# Mutating an antibody Fv against an archaeal small CPxCG-related zinc finger protein

Target sequence: MTDDTDPQVPIICEECGTETSVPLSDVGDQLETHNENRHDGEECAEIEPALKSQIQDLVAKDIGLLE

Starting Fv, numbered sequentially along each chain: VH: QVHLQQSGAELMKPGASVKISCKATGYSISGKRIEWVKQRPGHGLEWLGEINSGDGRTHYNEKFKGKATFTTDTSSNTAYMQLSSLTSEDSAVYYCSRGNFFLGFPYWGQGTSVTVSS VL: DIVMTQATPSIPVTPGESVSISCRSNKSVLARNGYDLLYWFLQRPGQSPRLLIFRASNRLSGVPDRFSGSGSGTAFTLRISRVEAADVGIYFCLQKHKHTFTFGAGTKLELK

Nothing here was measured: all structures and outcomes are computed predictions.

## Step 1: Light-chain leucine 37 to arginine

With this CDR-L1 mutation, the predicted strength of binding persists. Leucine rests against target Glu43, and arginine does the same without forming the salt bridge its charge might suggest. The starting design remains the incumbent.

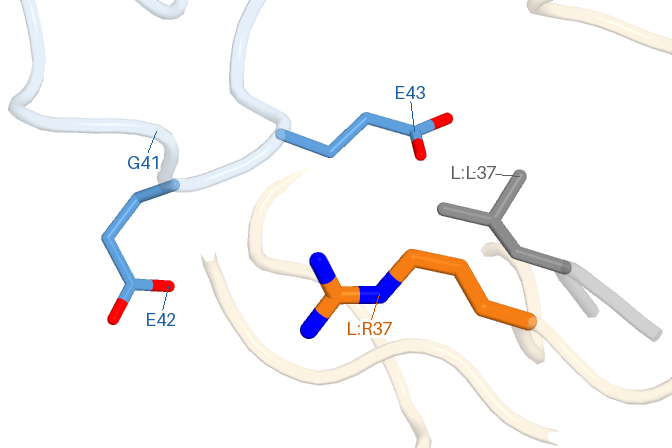
Light-chain leucine 37 to arginine near target Gly41, Glu42 and Glu43, with the old side chain gray, the new one orange and the target blue. Here and below, any dashes link polar atoms that lie close in one sampled model; the text follows the consensus of the predictions, so the two can differ.

## Step 2: Heavy-chain tyrosine 107 to phenylalanine

Once this CDR-H3 mutation is made, the Fv is predicted to bind much as before. Either ring leans on target Ile63, so the hydroxyl appears dispensable here. The incumbent stays.

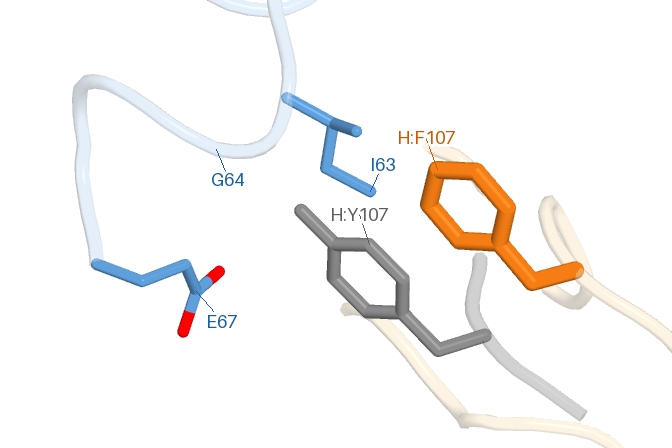
Heavy-chain tyrosine 107 to phenylalanine near target Ile63, Gly64 and Glu67.

## Step 3: Heavy-chain leucine 103 to phenylalanine

This CDR-H3 variant's predicted affinity rises above the incumbent's. Leucine touches target Val59, Ile63 and Leu66. Phenylalanine keeps Val59 and Ile63, gives up Leu66, and reaches Ala60 and Leu65. A broad, flat ring probably covers this hydrophobic patch at the end of a helix more fully. The variant becomes the incumbent.

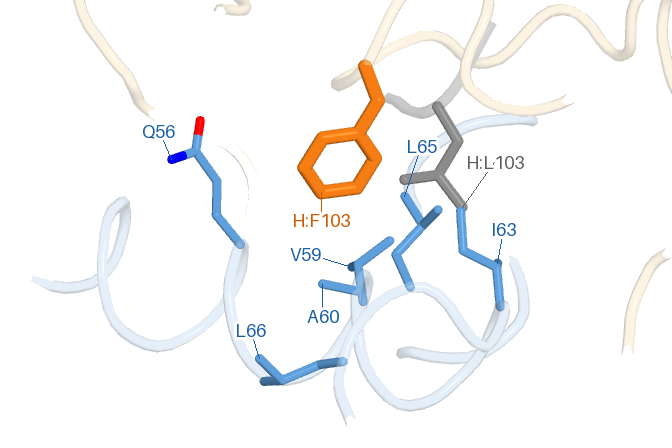
Heavy-chain leucine 103 to phenylalanine near target Val59, Ala60, Ile63, Leu65 and Leu66.

## Step 4: Heavy-chain phenylalanine 101 to tyrosine

Introduce this CDR-H3 mutation and you get no real shift in predicted binding. Both rings lie against target Gly28, Leu31, Glu32 and Glu43. Tyrosine adds hydrogen bonds to target Asn35 and the Ala45 backbone, but the residue's backbone bond to Glu32 disappears, as does light-chain Asn33's bond to Ala45. Gains and losses may cancel, and the incumbent stays.

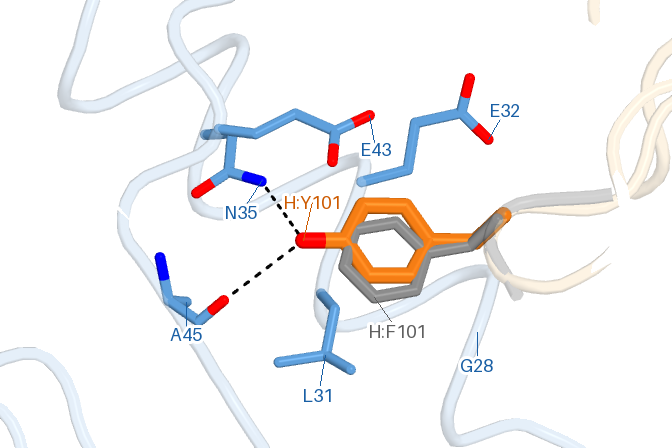
Heavy-chain phenylalanine 101 to tyrosine near target Leu31, Glu32, Asn35, Glu43 and Ala45.

## Step 5: Light-chain lysine 98 to serine

For this CDR-L3 variant, computed affinity is lower than the incumbent's. Lysine forms a salt bridge with target Asp40 and lies along Gly41 and Glu42, whereas serine only grazes the loop. This acidic stretch seems to favor a long, positive side chain, and lysine is kept.

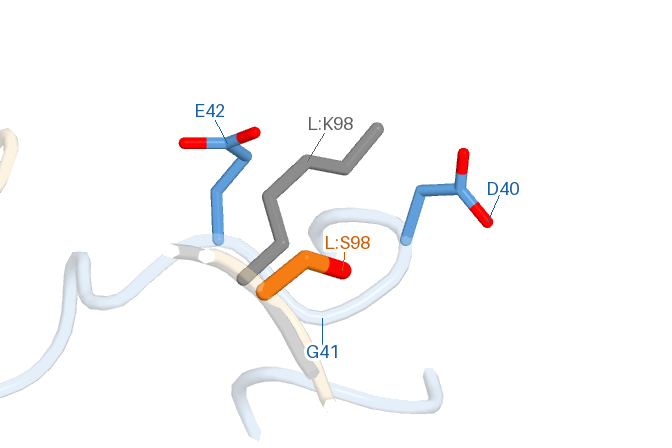
Light-chain lysine 98 to serine near target Asp40, Gly41 and Glu42.

## Step 6: Heavy-chain histidine 59 to serine

With this CDR-H2 mutation, the predicted strength of binding shrinks. Histidine only brushes target Glu36, and serine makes no lasting contact. That small change explains little, but heavy-chain Arg33 and Phe101 also lose their polar bonds to target Glu32, suggesting an indirect effect. Histidine stays.

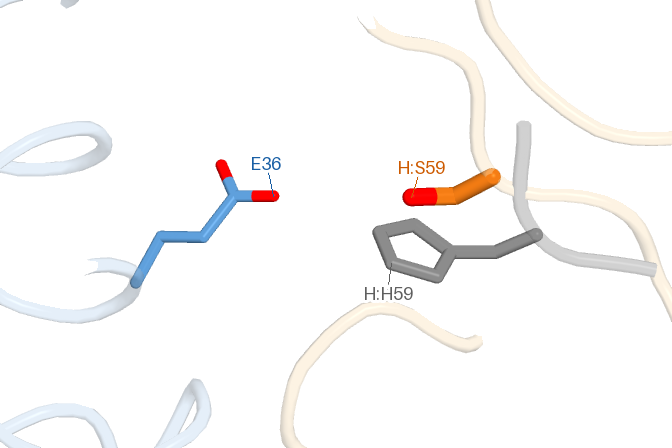
Heavy-chain histidine 59 to serine near target Glu36.

## Step 7: Light-chain phenylalanine 54 to leucine

Once this framework mutation is made, the Fv is predicted to bind more loosely. Phenylalanine makes glancing contact with target Gln56, and leucine has no stable partner. The same bonds to target Glu32 vanish as in step 6. The ring may help position neighboring loops, though the contacts cannot establish that, and it is retained.

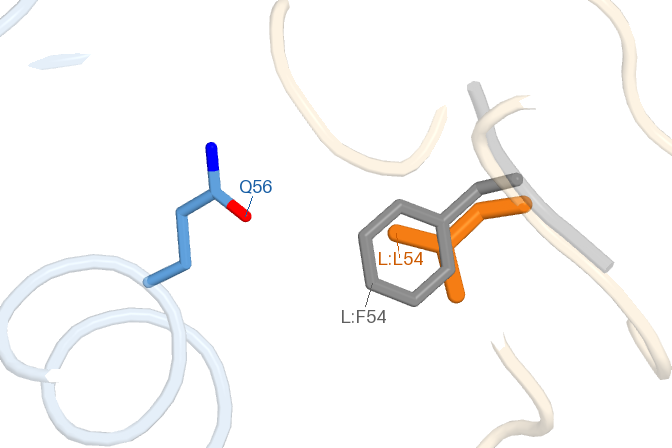
Light-chain phenylalanine 54 to leucine near target Gln56.

## Step 8: Heavy-chain glycine 31 to glutamine and phenylalanine 102 to glycine

This variant's predicted affinity sinks below the incumbent's. In CDR-H1, residue 31 skims target Asp29 either way. In CDR-H3, Phe102 nestles among target Val27, Gly28, Leu31, Ile47, Gln56 and Val59, and glycine gives all of this up. Emptying that largely hydrophobic site is a plausible cause, but the mutations are not tested separately. Neither is kept.

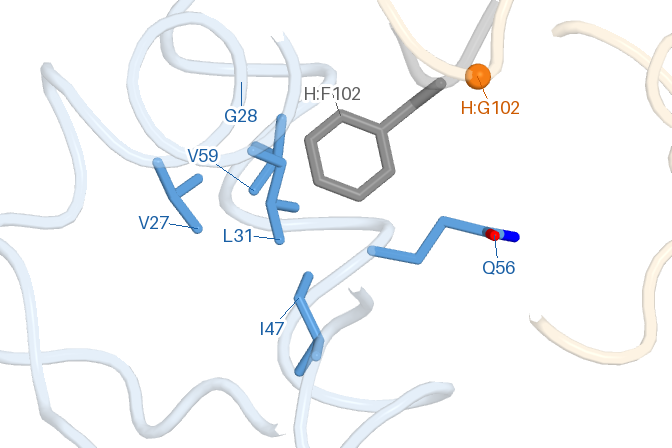
Heavy-chain phenylalanine 102 to glycine near target Val27, Leu31, Ile47, Gln56 and Val59.

## Step 9: Heavy-chain phenylalanine 101 to tyrosine and tyrosine 107 to phenylalanine

Introduce these together and you get an improvement in predicted binding. Tyr101 again bonds to target Asn35 and the Ala45 backbone, this time keeping its backbone bond to Glu32. In the incumbent, Tyr107 hydrogen-bonds to the target backbone at Ile63, Gly64 and Leu65; phenylalanine settles against those residues through nonpolar contact instead.

Each mutation was neutral alone, although Phe107 was tried before Phe103 was present, so the gain cannot be assigned to either. Both enter the incumbent.

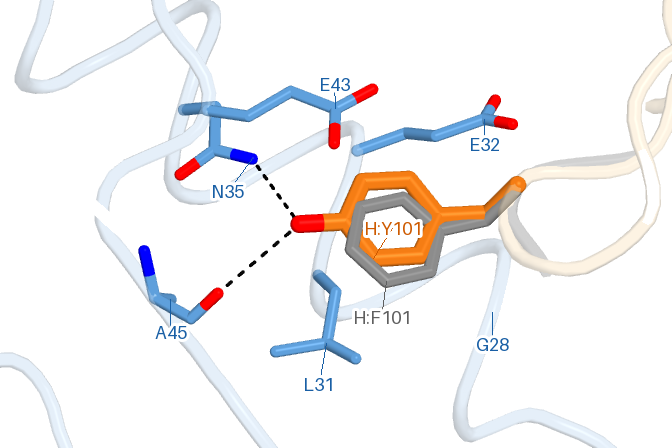
Heavy-chain phenylalanine 101 to tyrosine near target Leu31, Glu32, Asn35, Glu43 and Ala45.

## Step 10: Heavy-chain tyrosine 101 to aspartate

Here computed affinity is far lower than the incumbent's. Aspartate retains contact with target Glu32 but loses the ring's contacts with Gly28, Leu31 and Glu43, along with the bonds to Asn35 and Ala45. It also places a negative charge near Glu32 and Glu43. Lost packing and repulsion probably compound each other, and tyrosine stays.

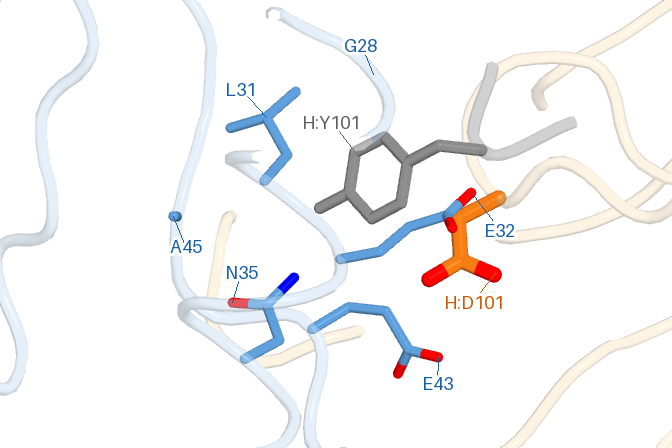
Heavy-chain tyrosine 101 to aspartate near target Leu31, Glu32, Asn35 and Glu43.

## Step 11: Light-chain tyrosine 35 to glutamate

With this CDR-L1 mutation, the predicted strength of binding grows. Tyrosine merely rests against target Lys52, while glutamate forms a salt bridge with it. Although the target is acidic overall, the local partner is positive, which likely explains why an acid suits this spot. Glu35 joins the incumbent.

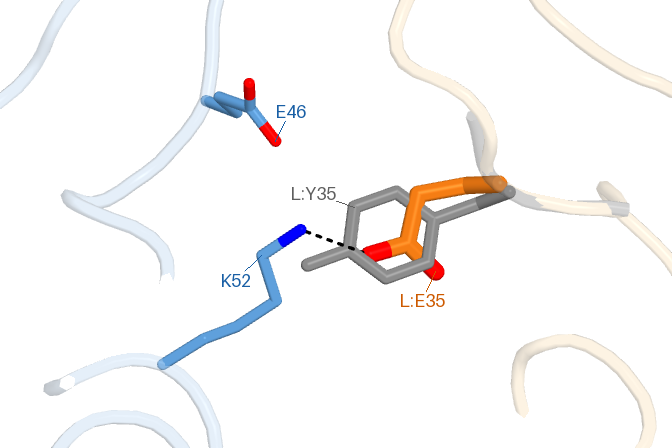
Light-chain tyrosine 35 to glutamate near target Glu46 and Lys52.

## Step 12: Heavy-chain asparagine 100 to threonine and proline 106 to valine

Once these CDR-H3 mutations are made, the Fv is predicted to bind more loosely. Threonine sits more fully against target Ile63 than asparagine does, and valine keeps proline's contact with Leu65, so these contacts do not explain the decline. Proline may restrain the loop's shape, but either mutation could be responsible. Both are dropped.

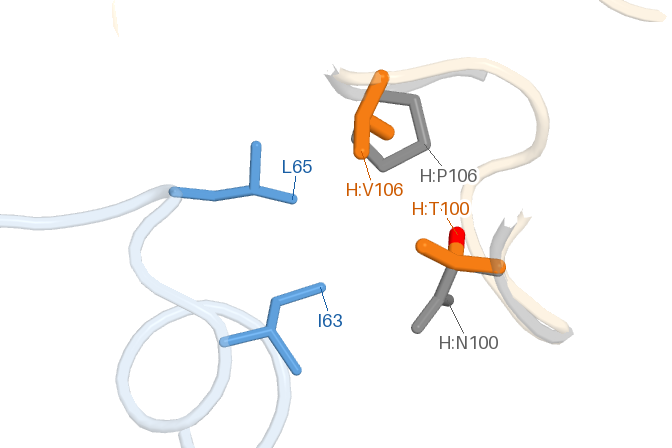
Heavy-chain proline 106 to valine and asparagine 100 to threonine near target Ile63 and Leu65.

## Step 13: Heavy-chain phenylalanine 103 to leucine

This reversion's predicted affinity falls far below the incumbent's. Leucine still touches target Val59 and Ile63 but no longer reaches Ala60 or Leu65. Heavy-chain Tyr101 also loses its bonds to target Asn35 and Ala45, suggesting that the ring at 103 helps seat the whole loop. Phenylalanine stays.

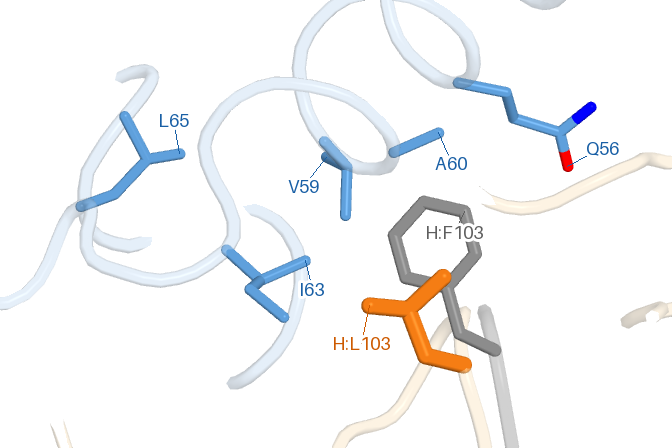
Heavy-chain phenylalanine 103 to leucine near target Val59, Ala60, Ile63 and Leu65.

## Step 14: Heavy-chain phenylalanine 103 to tryptophan

Introduce tryptophan and you get a steep decline in predicted binding. It keeps phenylalanine's partners and adds target Gln56, yet heavy-chain Tyr101 loses its hydrogen bonds to target Asn35 and Glu43. The larger ring may nudge the loop out of place. Taken with the leucine results, this suggests that fit matters more than bulk. The incumbent is unchanged.

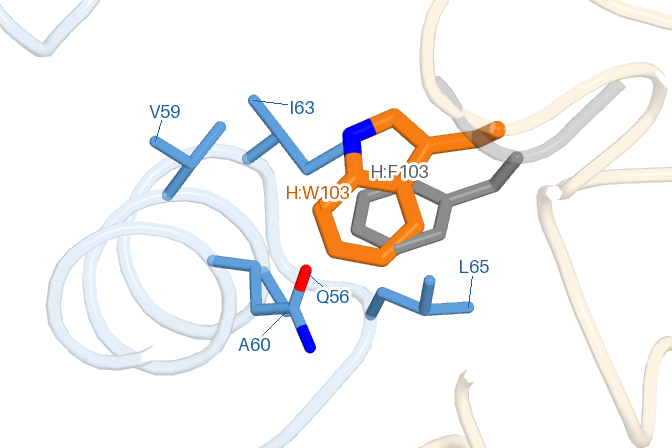
Heavy-chain phenylalanine 103 to tryptophan near target Gln56, Val59, Ala60, Ile63 and Leu65.

## Step 15: Light-chain asparagine 33 to aspartate and leucine 37 to asparagine

For this CDR-L1 pair, computed affinity is lower than the incumbent's. Asp33 preserves the backbone pairing with target Glu43, but brings a like charge close to it and loses contact with Glu46 and the Ala45 backbone. Asn37 trades leucine's packing against Glu43 for a hydrogen bond. Repulsion is a reasonable suspect, though neither mutation is isolated. Both are discarded.

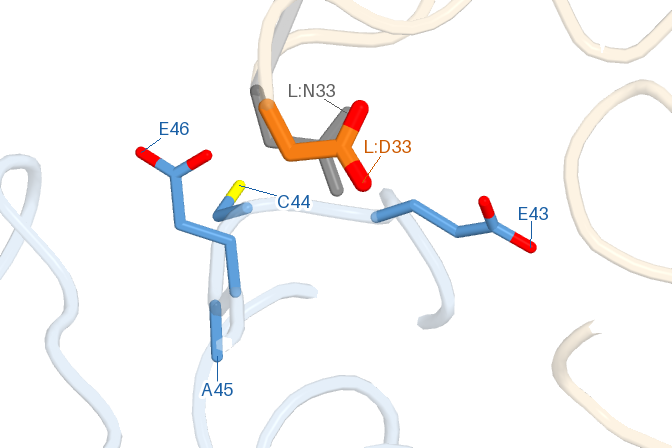
Light-chain asparagine 33 to aspartate near target Glu43, Cys44, Ala45 and Glu46.

## Step 16: Heavy-chain proline 106 to threonine and light-chain leucine 60 to aspartate

With these mutations, the predicted strength of binding shrinks sharply. Both original residues touch target Leu65. Threonine maintains that contact, while aspartate, in CDR-L2, scarcely reaches it. A charge beside this hydrophobic residue may be costly, as may losing proline's rigidity, and the two effects cannot be separated. The incumbent stands.

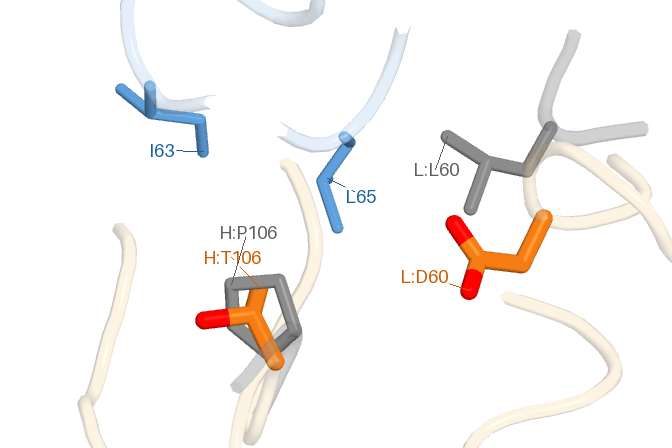
Heavy-chain proline 106 to threonine and light-chain leucine 60 to aspartate near target Ile63 and Leu65.

## What this target wants from a binder

The best design comes from step 11 and carries heavy-chain Tyr101, Phe103 and Phe107 with light-chain Glu35. It is predicted to bind far better than the starting Fv, with a confidently modelled interface.

Final sequence: VH: QVHLQQSGAELMKPGASVKISCKATGYSISGKRIEWVKQRPGHGLEWLGEINSGDGRTHYNEKFKGKATFTTDTSSNTAYMQLSSLTSEDSAVYYCSRGNYFFGFPFWGQGTSVTVSS VL: DIVMTQATPSIPVTPGESVSISCRSNKSVLARNGEDLLYWFLQRPGQSPRLLIFRASNRLSGVPDRFSGSGSGTAFTLRISRVEAADVGIYFCLQKHKHTFTFGAGTKLELK

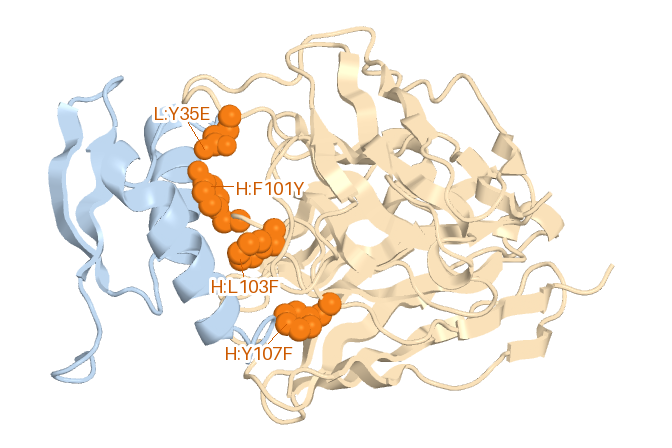
The final complex, with the target pale blue, the binder pale orange and side chains that differ from the start as orange spheres.

The predictions favor an aromatic CDR-H3 core. Heavy-chain Tyr101 lies against target Leu31 while bonding to Asn35, and Phe102 fills the site around target Val27, Leu31, Ile47 and Val59. Position 103 prefers phenylalanine to leucine or tryptophan against target Val59, Ala60, Ile63 and Leu65. Heavy-chain Pro106 and Phe107 and light-chain Leu60 complete the nonpolar cover over target Leu65.

Around that core, the predictions favor locally matched charges. Heavy-chain Lys32, Arg33 and Arg57 meet target Asp29, Glu32 and Glu36. Light-chain Arg32, Arg55, Lys96 and Lys98 engage the acidic loop holding target Asp40, Glu42 and Glu43, while light-chain Glu35 pairs with target Lys52.

The predictions argue against an acid at heavy-chain 101 and, less certainly, at light-chain 33 or 60. They also discourage shortening light-chain Lys98, or trimming heavy-chain His59 and light-chain Phe54, which seem to matter despite little direct contact.